# Variants of a helical minibinder against a Steroidobacteraceae membrane protein

A methionine beside a leucine, at the start of a helix otherwise rich in lysine, marked the binding site. The target was a Steroidobacteraceae membrane protein, possibly just one domain of it, and the binder had 88 residues.

Target sequence: MAAFGADAISAKDFVKKAGEAGAAEVAMGKLGAEKATNADVKAFAQKMVTDHTKANKELMAAAKSKGLEVPTEPGLMHKGMKEKFEHQAADNDFNEDFMEQMVKDHEAAVELFQTAANDTTLDPELRALAKKTLPTLQQHLADARKLEAKFDDKE

Starting binder: QKNYKKELDELMKGFVLLVKKELKKKKEDEDPDEIAEEAKEKFENFRKEISSIIYISDEQFKKLKTKLRNIINNFFKKRKEKRKKRKQ

This is the structural model for those sequences.
Amino acid sequence: MAAFGADAISAKDFVKKAGEAGAAEVAMGKLGAEKATNADVKAFAQKMVTDHTKANKELMAAAKSKGLEVPTEPGLMHKGMKEKFEHQAADNDFNEDFMEQMVKDHEAAVELFQTAANDTTLDPELRALAKKTLPTLQQHLADARKLEAKFDDKE
Amino acid sequence: QKNYKKELDELMKGFVLLVKKELKKKKEDEDPDEIAEEAKEKFENFRKEISSIIYISDEQFKKLKTKLRNIINNFFKKRKEKRKKRKQ
Repeated sequence: MAAFGADAISAKDFVKKAGEAGAAEVAMGKLGAEKATNADVKAFAQKMVTDHTKANKELMAAAKSKGLEVPTEPGLMHKGMKEKFEHQAADNDFNEDFMEQMVKDHEAAVELFQTAANDTTLDPELRALAKKTLPTLQQHLADARKLEAKFDDKE
Repeated sequence: QKNYKKELDELMKGFVLLVKKELKKKKEDEDPDEIAEEAKEKFENFRKEISSIIYISDEQFKKLKTKLRNIINNFFKKRKEKRKKRKQ
């Protein structure tokens, strides 16, 4: 009974995690767009701002119709990571570390959204949103891995 | 598994920087006990977030807790010194 609650508790956890992650990607995207010194990394970061801003608005709309609050700020882990990157020198190590973080973030996001998309007990609208968004997250992950690999190969 | 120790160090460094930034925003008339309790709550929430992603030993979190305590104590020490100056 209390352990799972109805779909609202499950929907609540999805909205919380997705909202925090989305806010983090917009914040990190803005940082990367301003601070990265590699053109492909800057372009990737700008795409994160654009795509995640759009995805965040869609999440907020779907969550609002269900009476669910969407976090508008990153979680503490990502807030801390942003501070770390802000204090880091704007060099090629920044470019590499930033893309490594983008891979980790998008691996987590793909897992979250894949879980939601496959969960037949999740609110149908939120499930449909997860299915709709998942291809974009998968593309982001693929692009991030490709860019990250370029830095590893030069080692 | 690769870079787990490095990843933890980076996360802890980031959290320390976040706490320092947040402390700088605190107004002089804010209750020191409330500031300390807020920092403690943030630390526990940070611990929960990280534990959901990677395994972290109690000793690793103890080191971070000690570092956080020192940062908070130093913040209050600096404020106490500043108040003494204004009263003279």

Every structure and binding effect here was predicted by computer, not measured. Each variant was made from the incumbent, the best design so far, and compared with it. All changes were to the binder.

## 1. L18A and K21E

In the binder's first helix, Leu18 lay against target Lys79 and Glu83, and Lys21 formed a salt bridge with Glu83. The variant ranked far lower, with no reliable binding pose. Lost packing or a new negative charge facing Glu83 could have been responsible.

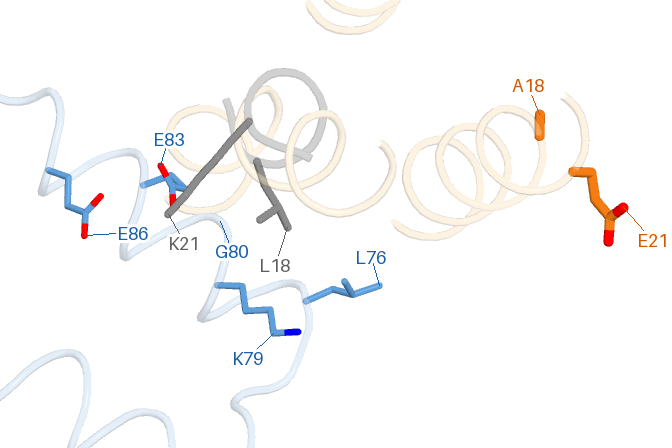
L18A and K21E overlaid on the earlier pose near Lys79 and Glu83, with old side chains gray, new ones orange and target residues blue. Throughout, dashed lines are the polar contacts of just the one model drawn; the text goes by what most predictions agree on, which may be fewer bonds.

## 2. L11Y

Leu11, in the first helix, rested on target Met77 and Met81. With tyrosine the modelled interface improved, and this variant became the incumbent. The ring kept both methionine contacts and added a hydrogen bond to target Gln101, probably suiting a greasy patch with a polar rim.

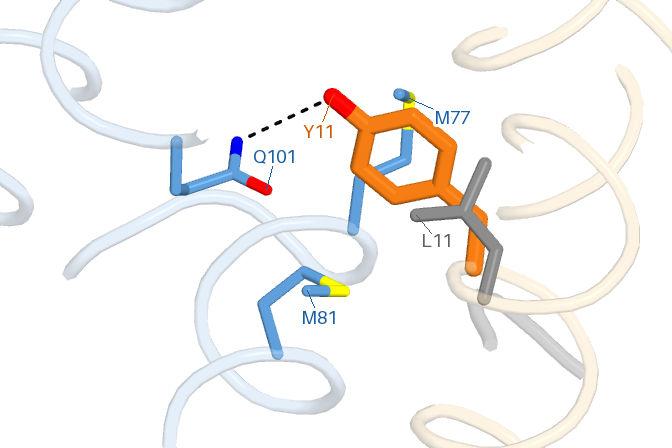
L11Y with target Met77, Met81 and Gln101.

## 3. F15P and E49A

Binder Phe15 grazed target Gly80. Glu49, in the second helix, contacted target Gly75, Leu76 and Met77 and hydrogen-bonded to the backbone of the latter two. The pair was predicted to diminish binding sharply, leaving no credible pose. Proline may have disrupted the first helix, while alanine had no side-chain group to accept hydrogen bonds.

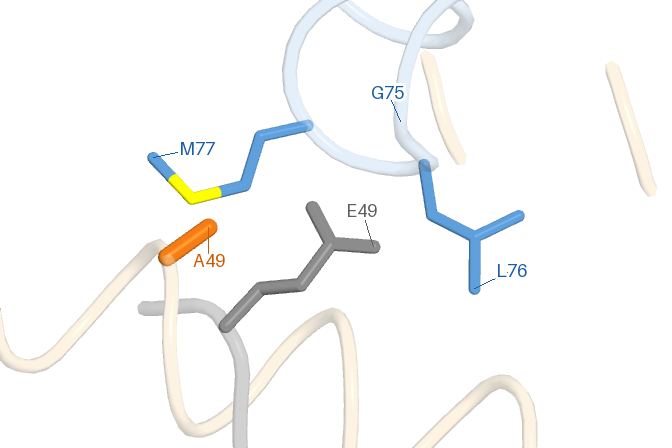
E49A overlaid on the earlier pose beside target Gly75, Leu76 and Met77.

## 4. L18I and K21R

Binder Leu18, against target Lys79 and Glu83, became its branched isomer, and Lys21, paired with Glu83, kept its charge as arginine. The variant ranked far lower and could not be placed with confidence. Side-chain shape may have mattered, though neither change could be blamed alone.

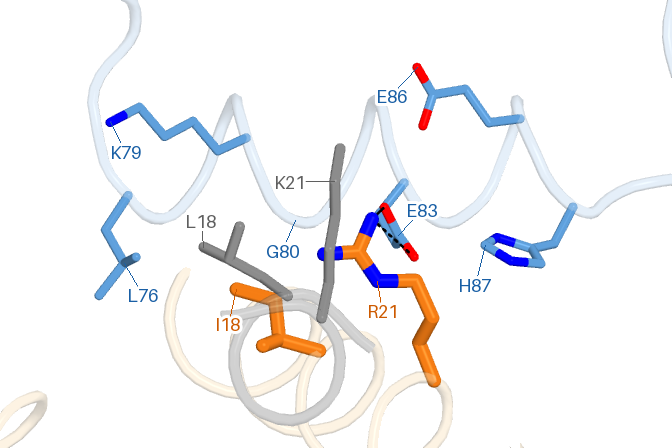
L18I and K21R near target Lys79, Glu83 and Glu86.

## 5. L17F and F46Y

First-helix Leu17 touched target Glu83, Lys84 and His87, while second-helix Phe46 touched Leu76 and Met77. The modelled interface deteriorated severely, and no dependable pose emerged. A ring at 17 may have fitted poorly, or a hydroxyl at 46 may have been unwelcome among hydrophobic groups.

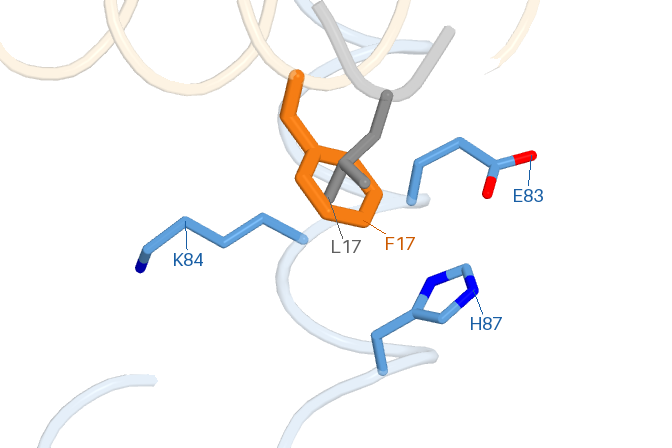
L17F with target Glu83, Lys84 and His87.

## 6. K2N and E7H

Binder Lys2 had no consistent target contact, and Glu7 leaned on target Lys104. The ranking hardly moved, so the incumbent stayed. His7 still met Lys104, Asn2 remained uninvolved, and binder Lys21 gained a salt bridge to target Glu86. The helix's beginning seemed tolerant.

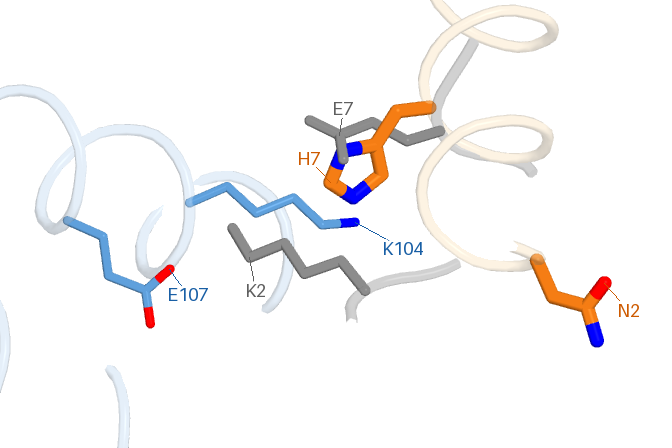
E7H and K2N, with target Lys104 and Glu107.

## 7. L17Y and E49D

Binder Leu17 sat against target Glu83, Lys84 and His87, and Glu49 held the backbone of Leu76 and Met77. Together the changes were predicted to diminish binding greatly, and the pose became uncertain. Aspartate kept the charge but perhaps lacked the reach; the bulkier tyrosine was also suspect.

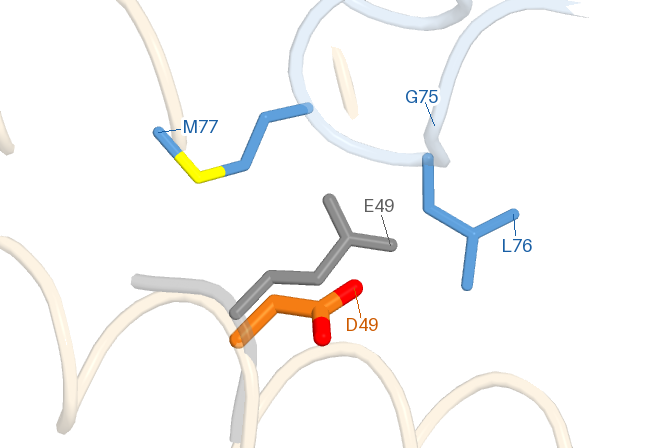
E49D overlaid on the earlier pose beside target Gly75, Leu76 and Met77.

## 8. L18Y and N45Q

Binder Leu18 contacted target Lys79 and Glu83, while second-helix Asn45 only brushed Leu76. This variant ranked higher and became the incumbent.

Tyr18 kept the old contacts and reached Leu76, which binder Gln45 and Lys42 now also touched. Binder Glu7 gained a salt bridge to target Lys104, although Tyr11 lost its hydrogen bond to Gln101. Fuller burial of Leu76 plausibly helped, but the credit could not be divided.

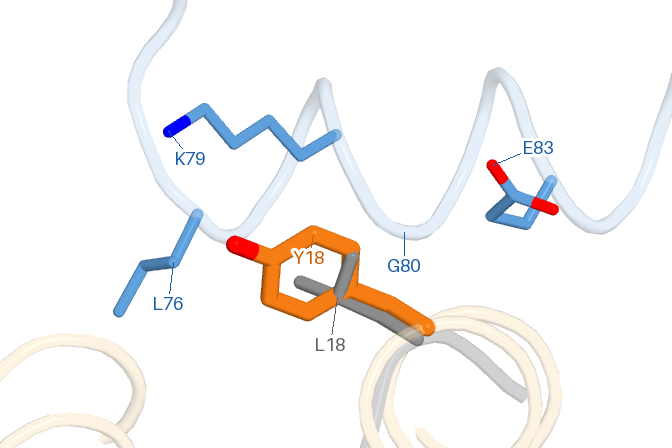
L18Y with target Leu76, Lys79 and Glu83.

## 9. E49Y

Binder Glu49 touched target Gly75 and Leu76 and bonded to the backbone of Leu76 and Met77, despite lying near the like-charged target Glu20. With tyrosine, the modelled interface deteriorated badly.

Tyr49 touched only Met77, and the backbone bonds vanished. Binder Phe46 also lost Leu76, and Ile53 lost Met77. Backbone NH groups at the start of a helix lack partners within it, so the carboxylate had probably served as a cap.

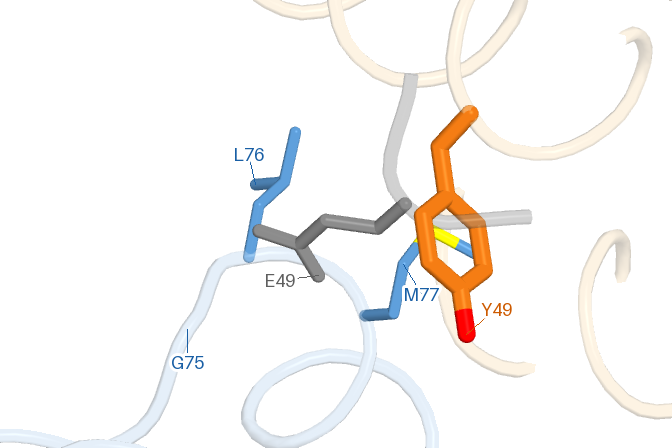
E49Y with target Gly75, Leu76 and Met77.

## 10. E10N and F46W

First-helix Glu10 formed a salt bridge with target Lys84, and Phe46 lay on Leu76 and Met77. The combination was predicted to boost binding substantially and became the incumbent.

Asn10 touched Lys84 without the bridge, Trp46 contacted Leu76 alone, and binder Lys6 gained a salt bridge to target Asp97. Binder Tyr18 lost Glu83, and Ile50 lost Met77. The larger ring may have covered Leu76 better, but these contacts did not readily explain so large a gain, and neither change was tested alone.

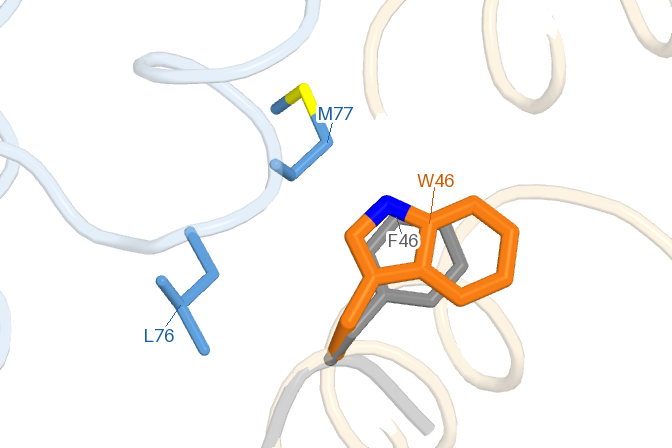
F46W with target Leu76 and Met77.

## 11. N10G

Binder Asn10 rested against target Lys84. Replacing it with glycine left the modelled interface about as good, and the incumbent was retained. Gly10 merely skimmed Met81 and Lys84, suggesting that the asparagine side chain contributed little.

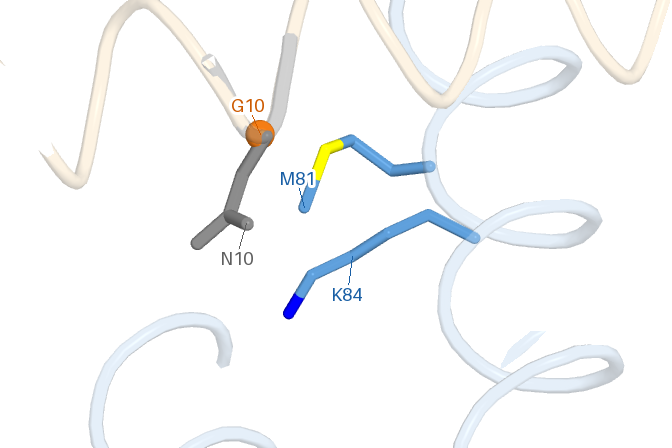
N10G with target Met81 and Lys84.

## 12. G14A

Gly14, in the binder's first helix, made glancing contact with target Gly80, Glu83 and Lys84. Alanine ranked lower. Its methyl pressed on Gly80 and Met81, and binder Leu17, Tyr18 and Lys21 gained contacts, but Lys6 lost its bridge to target Asp97. Even a methyl may have shifted the closely approaching helices.

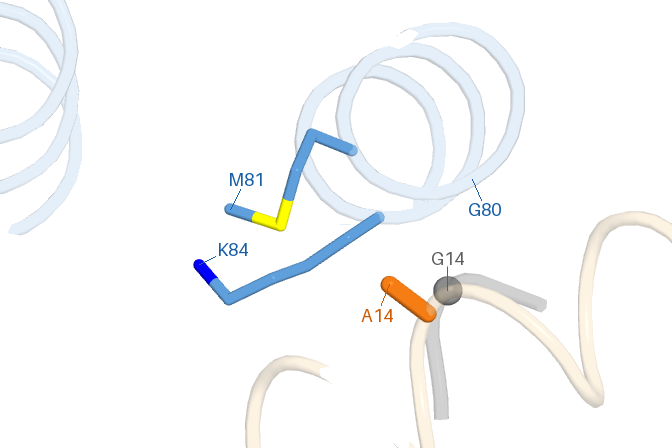
G14A with target Gly80, Met81 and Lys84.

## 13. G14N

Asparagine replaced the same binder glycine, close to target Gly80, Glu83 and Lys84. The modelled interface deteriorated steeply. Asn14 contacted Gly80, Met81 and Lys84, and binder Ile50 regained Met77. However, the binder's bridges to Asp97 and Lys104 disappeared, as did Asn10's contact with Lys84. The larger side chain likely acted as a wedge.

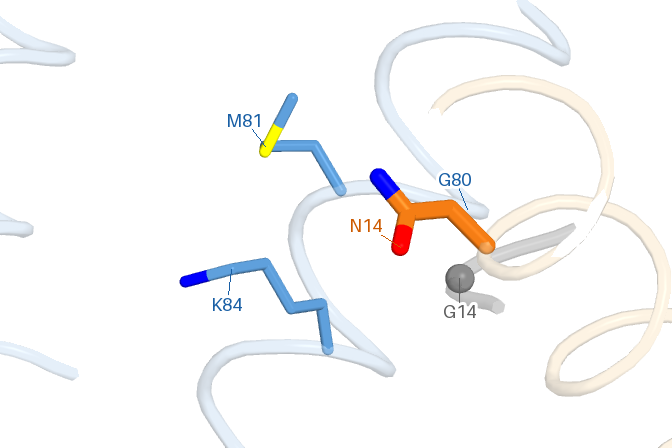
G14N with target Gly80, Met81 and Lys84.

## 14. G14N and L17Y

The change at binder Gly14, facing target Gly80, was combined with one at Leu17, which touched Glu83 and His87. The variant ranked far lower and had no trustworthy pose. G14N had been damaging alone, so tyrosine's share was unclear.

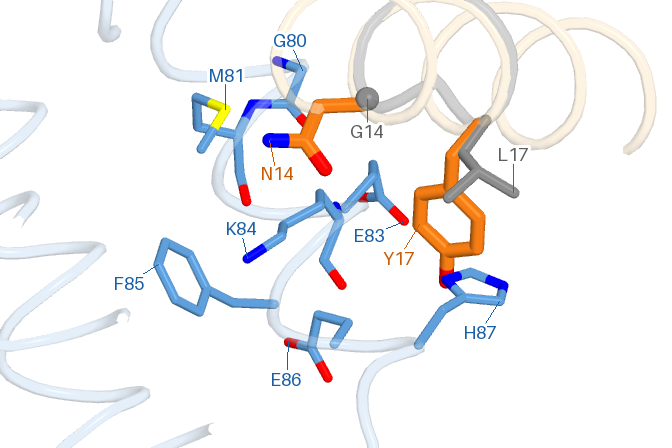
G14N and L17Y overlaid on the earlier pose near target Gly80, Glu83, Lys84 and His87.

## 15. E34D

Glu34, in the binder's second helix, had no lasting contact with the target. Predicted binding was essentially unchanged, and the incumbent stood. Asp34 likewise stayed clear of the target, which probably explained the indifference.

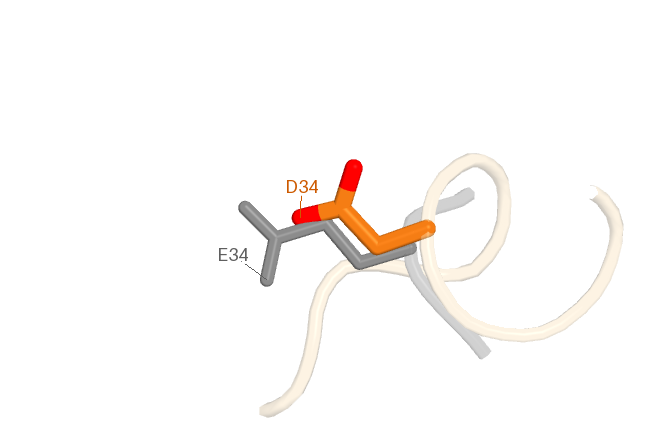
E34D, with no target residue near enough to draw.

## 16. Y11D and L17M

Binder Tyr11 covered target Met77 and Met81, and Leu17 met Glu83 and His87. These changes were predicted to diminish binding heavily, with no convincing pose. A short, charged side chain against the methionines was a likely cause, though Met17 may have contributed.

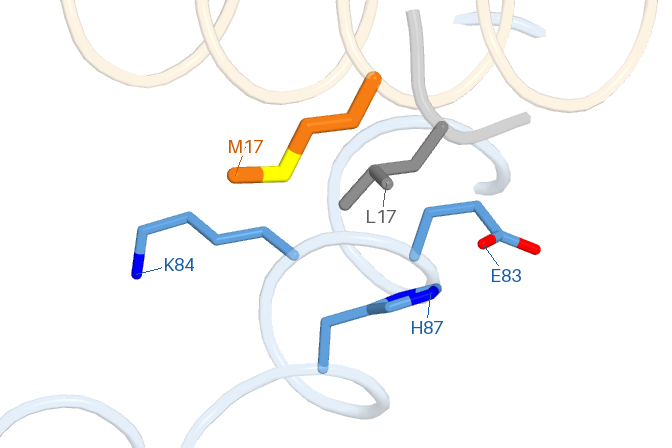
L17M with target Glu83, Lys84 and His87.

## 17. E49P

Binder Glu49 lay by target Gly75 and hydrogen-bonded to the backbone of Leu76 and Met77. Proline ranked far lower, and the complex could not be modelled reliably. It removed the presumed cap and may also have bent the binder's second helix.

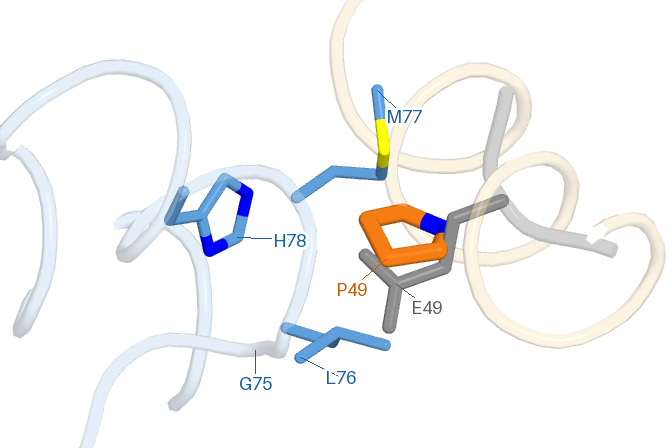
E49P with target Gly75, Leu76, Met77 and His78.

## What the predictions favored

The best design was variant 10, carrying E10N, L11Y, L18Y, N45Q and F46W. It ranked far higher than the start, with a confidently predicted interface.

Final binder: QKNYKKELDNYMKGFVLYVKKELKKKKEDEDPDEIAEEAKEKFEQWRKEISSIIYISDEQFKKLKTKLRNIINNFFKKRKEKRKKRKQ

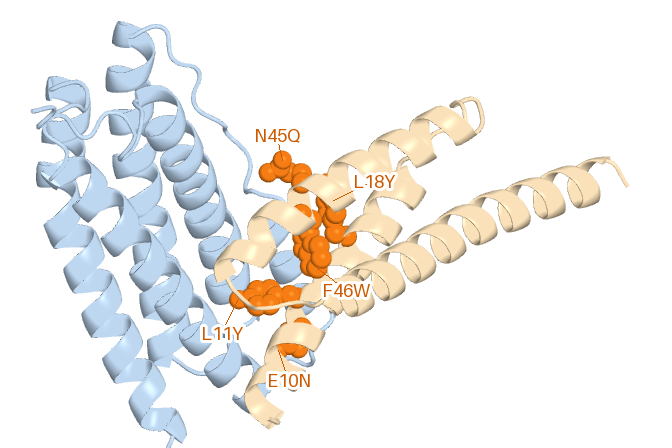
The final complex, with the target pale blue, the binder pale orange and side chains that differ from the start as orange spheres.

The predictions favored covering the target's hydrophobic patch. Binder Tyr11 lay across Met77 and Met81, with Ile53 also on Met77, while Tyr18, Lys42, Gln45 and Trp46 surrounded Leu76. Only Tyr11's benefit was isolated; the changes at 18, 45 and 46 came in pairs.

Binder Leu17, against target Glu83 and His87, and Lys21, bridging to Glu83, looked safest left alone, although their replacements always accompanied other changes. Lys6 and Glu7 paired with target Asp97 and Lys104, while positions 2, 7, 10 and 34 tolerated the changes tried.

Most clearly, the predictions favored glutamate at binder position 49, bonding to the backbone of target Leu76 and Met77, and glycine at 14, leaving room beside target Gly80. They argued against losing that carboxylate, adding bulk at 14 and, less conclusively, placing a charge against the methionines or proline within the contacting helices.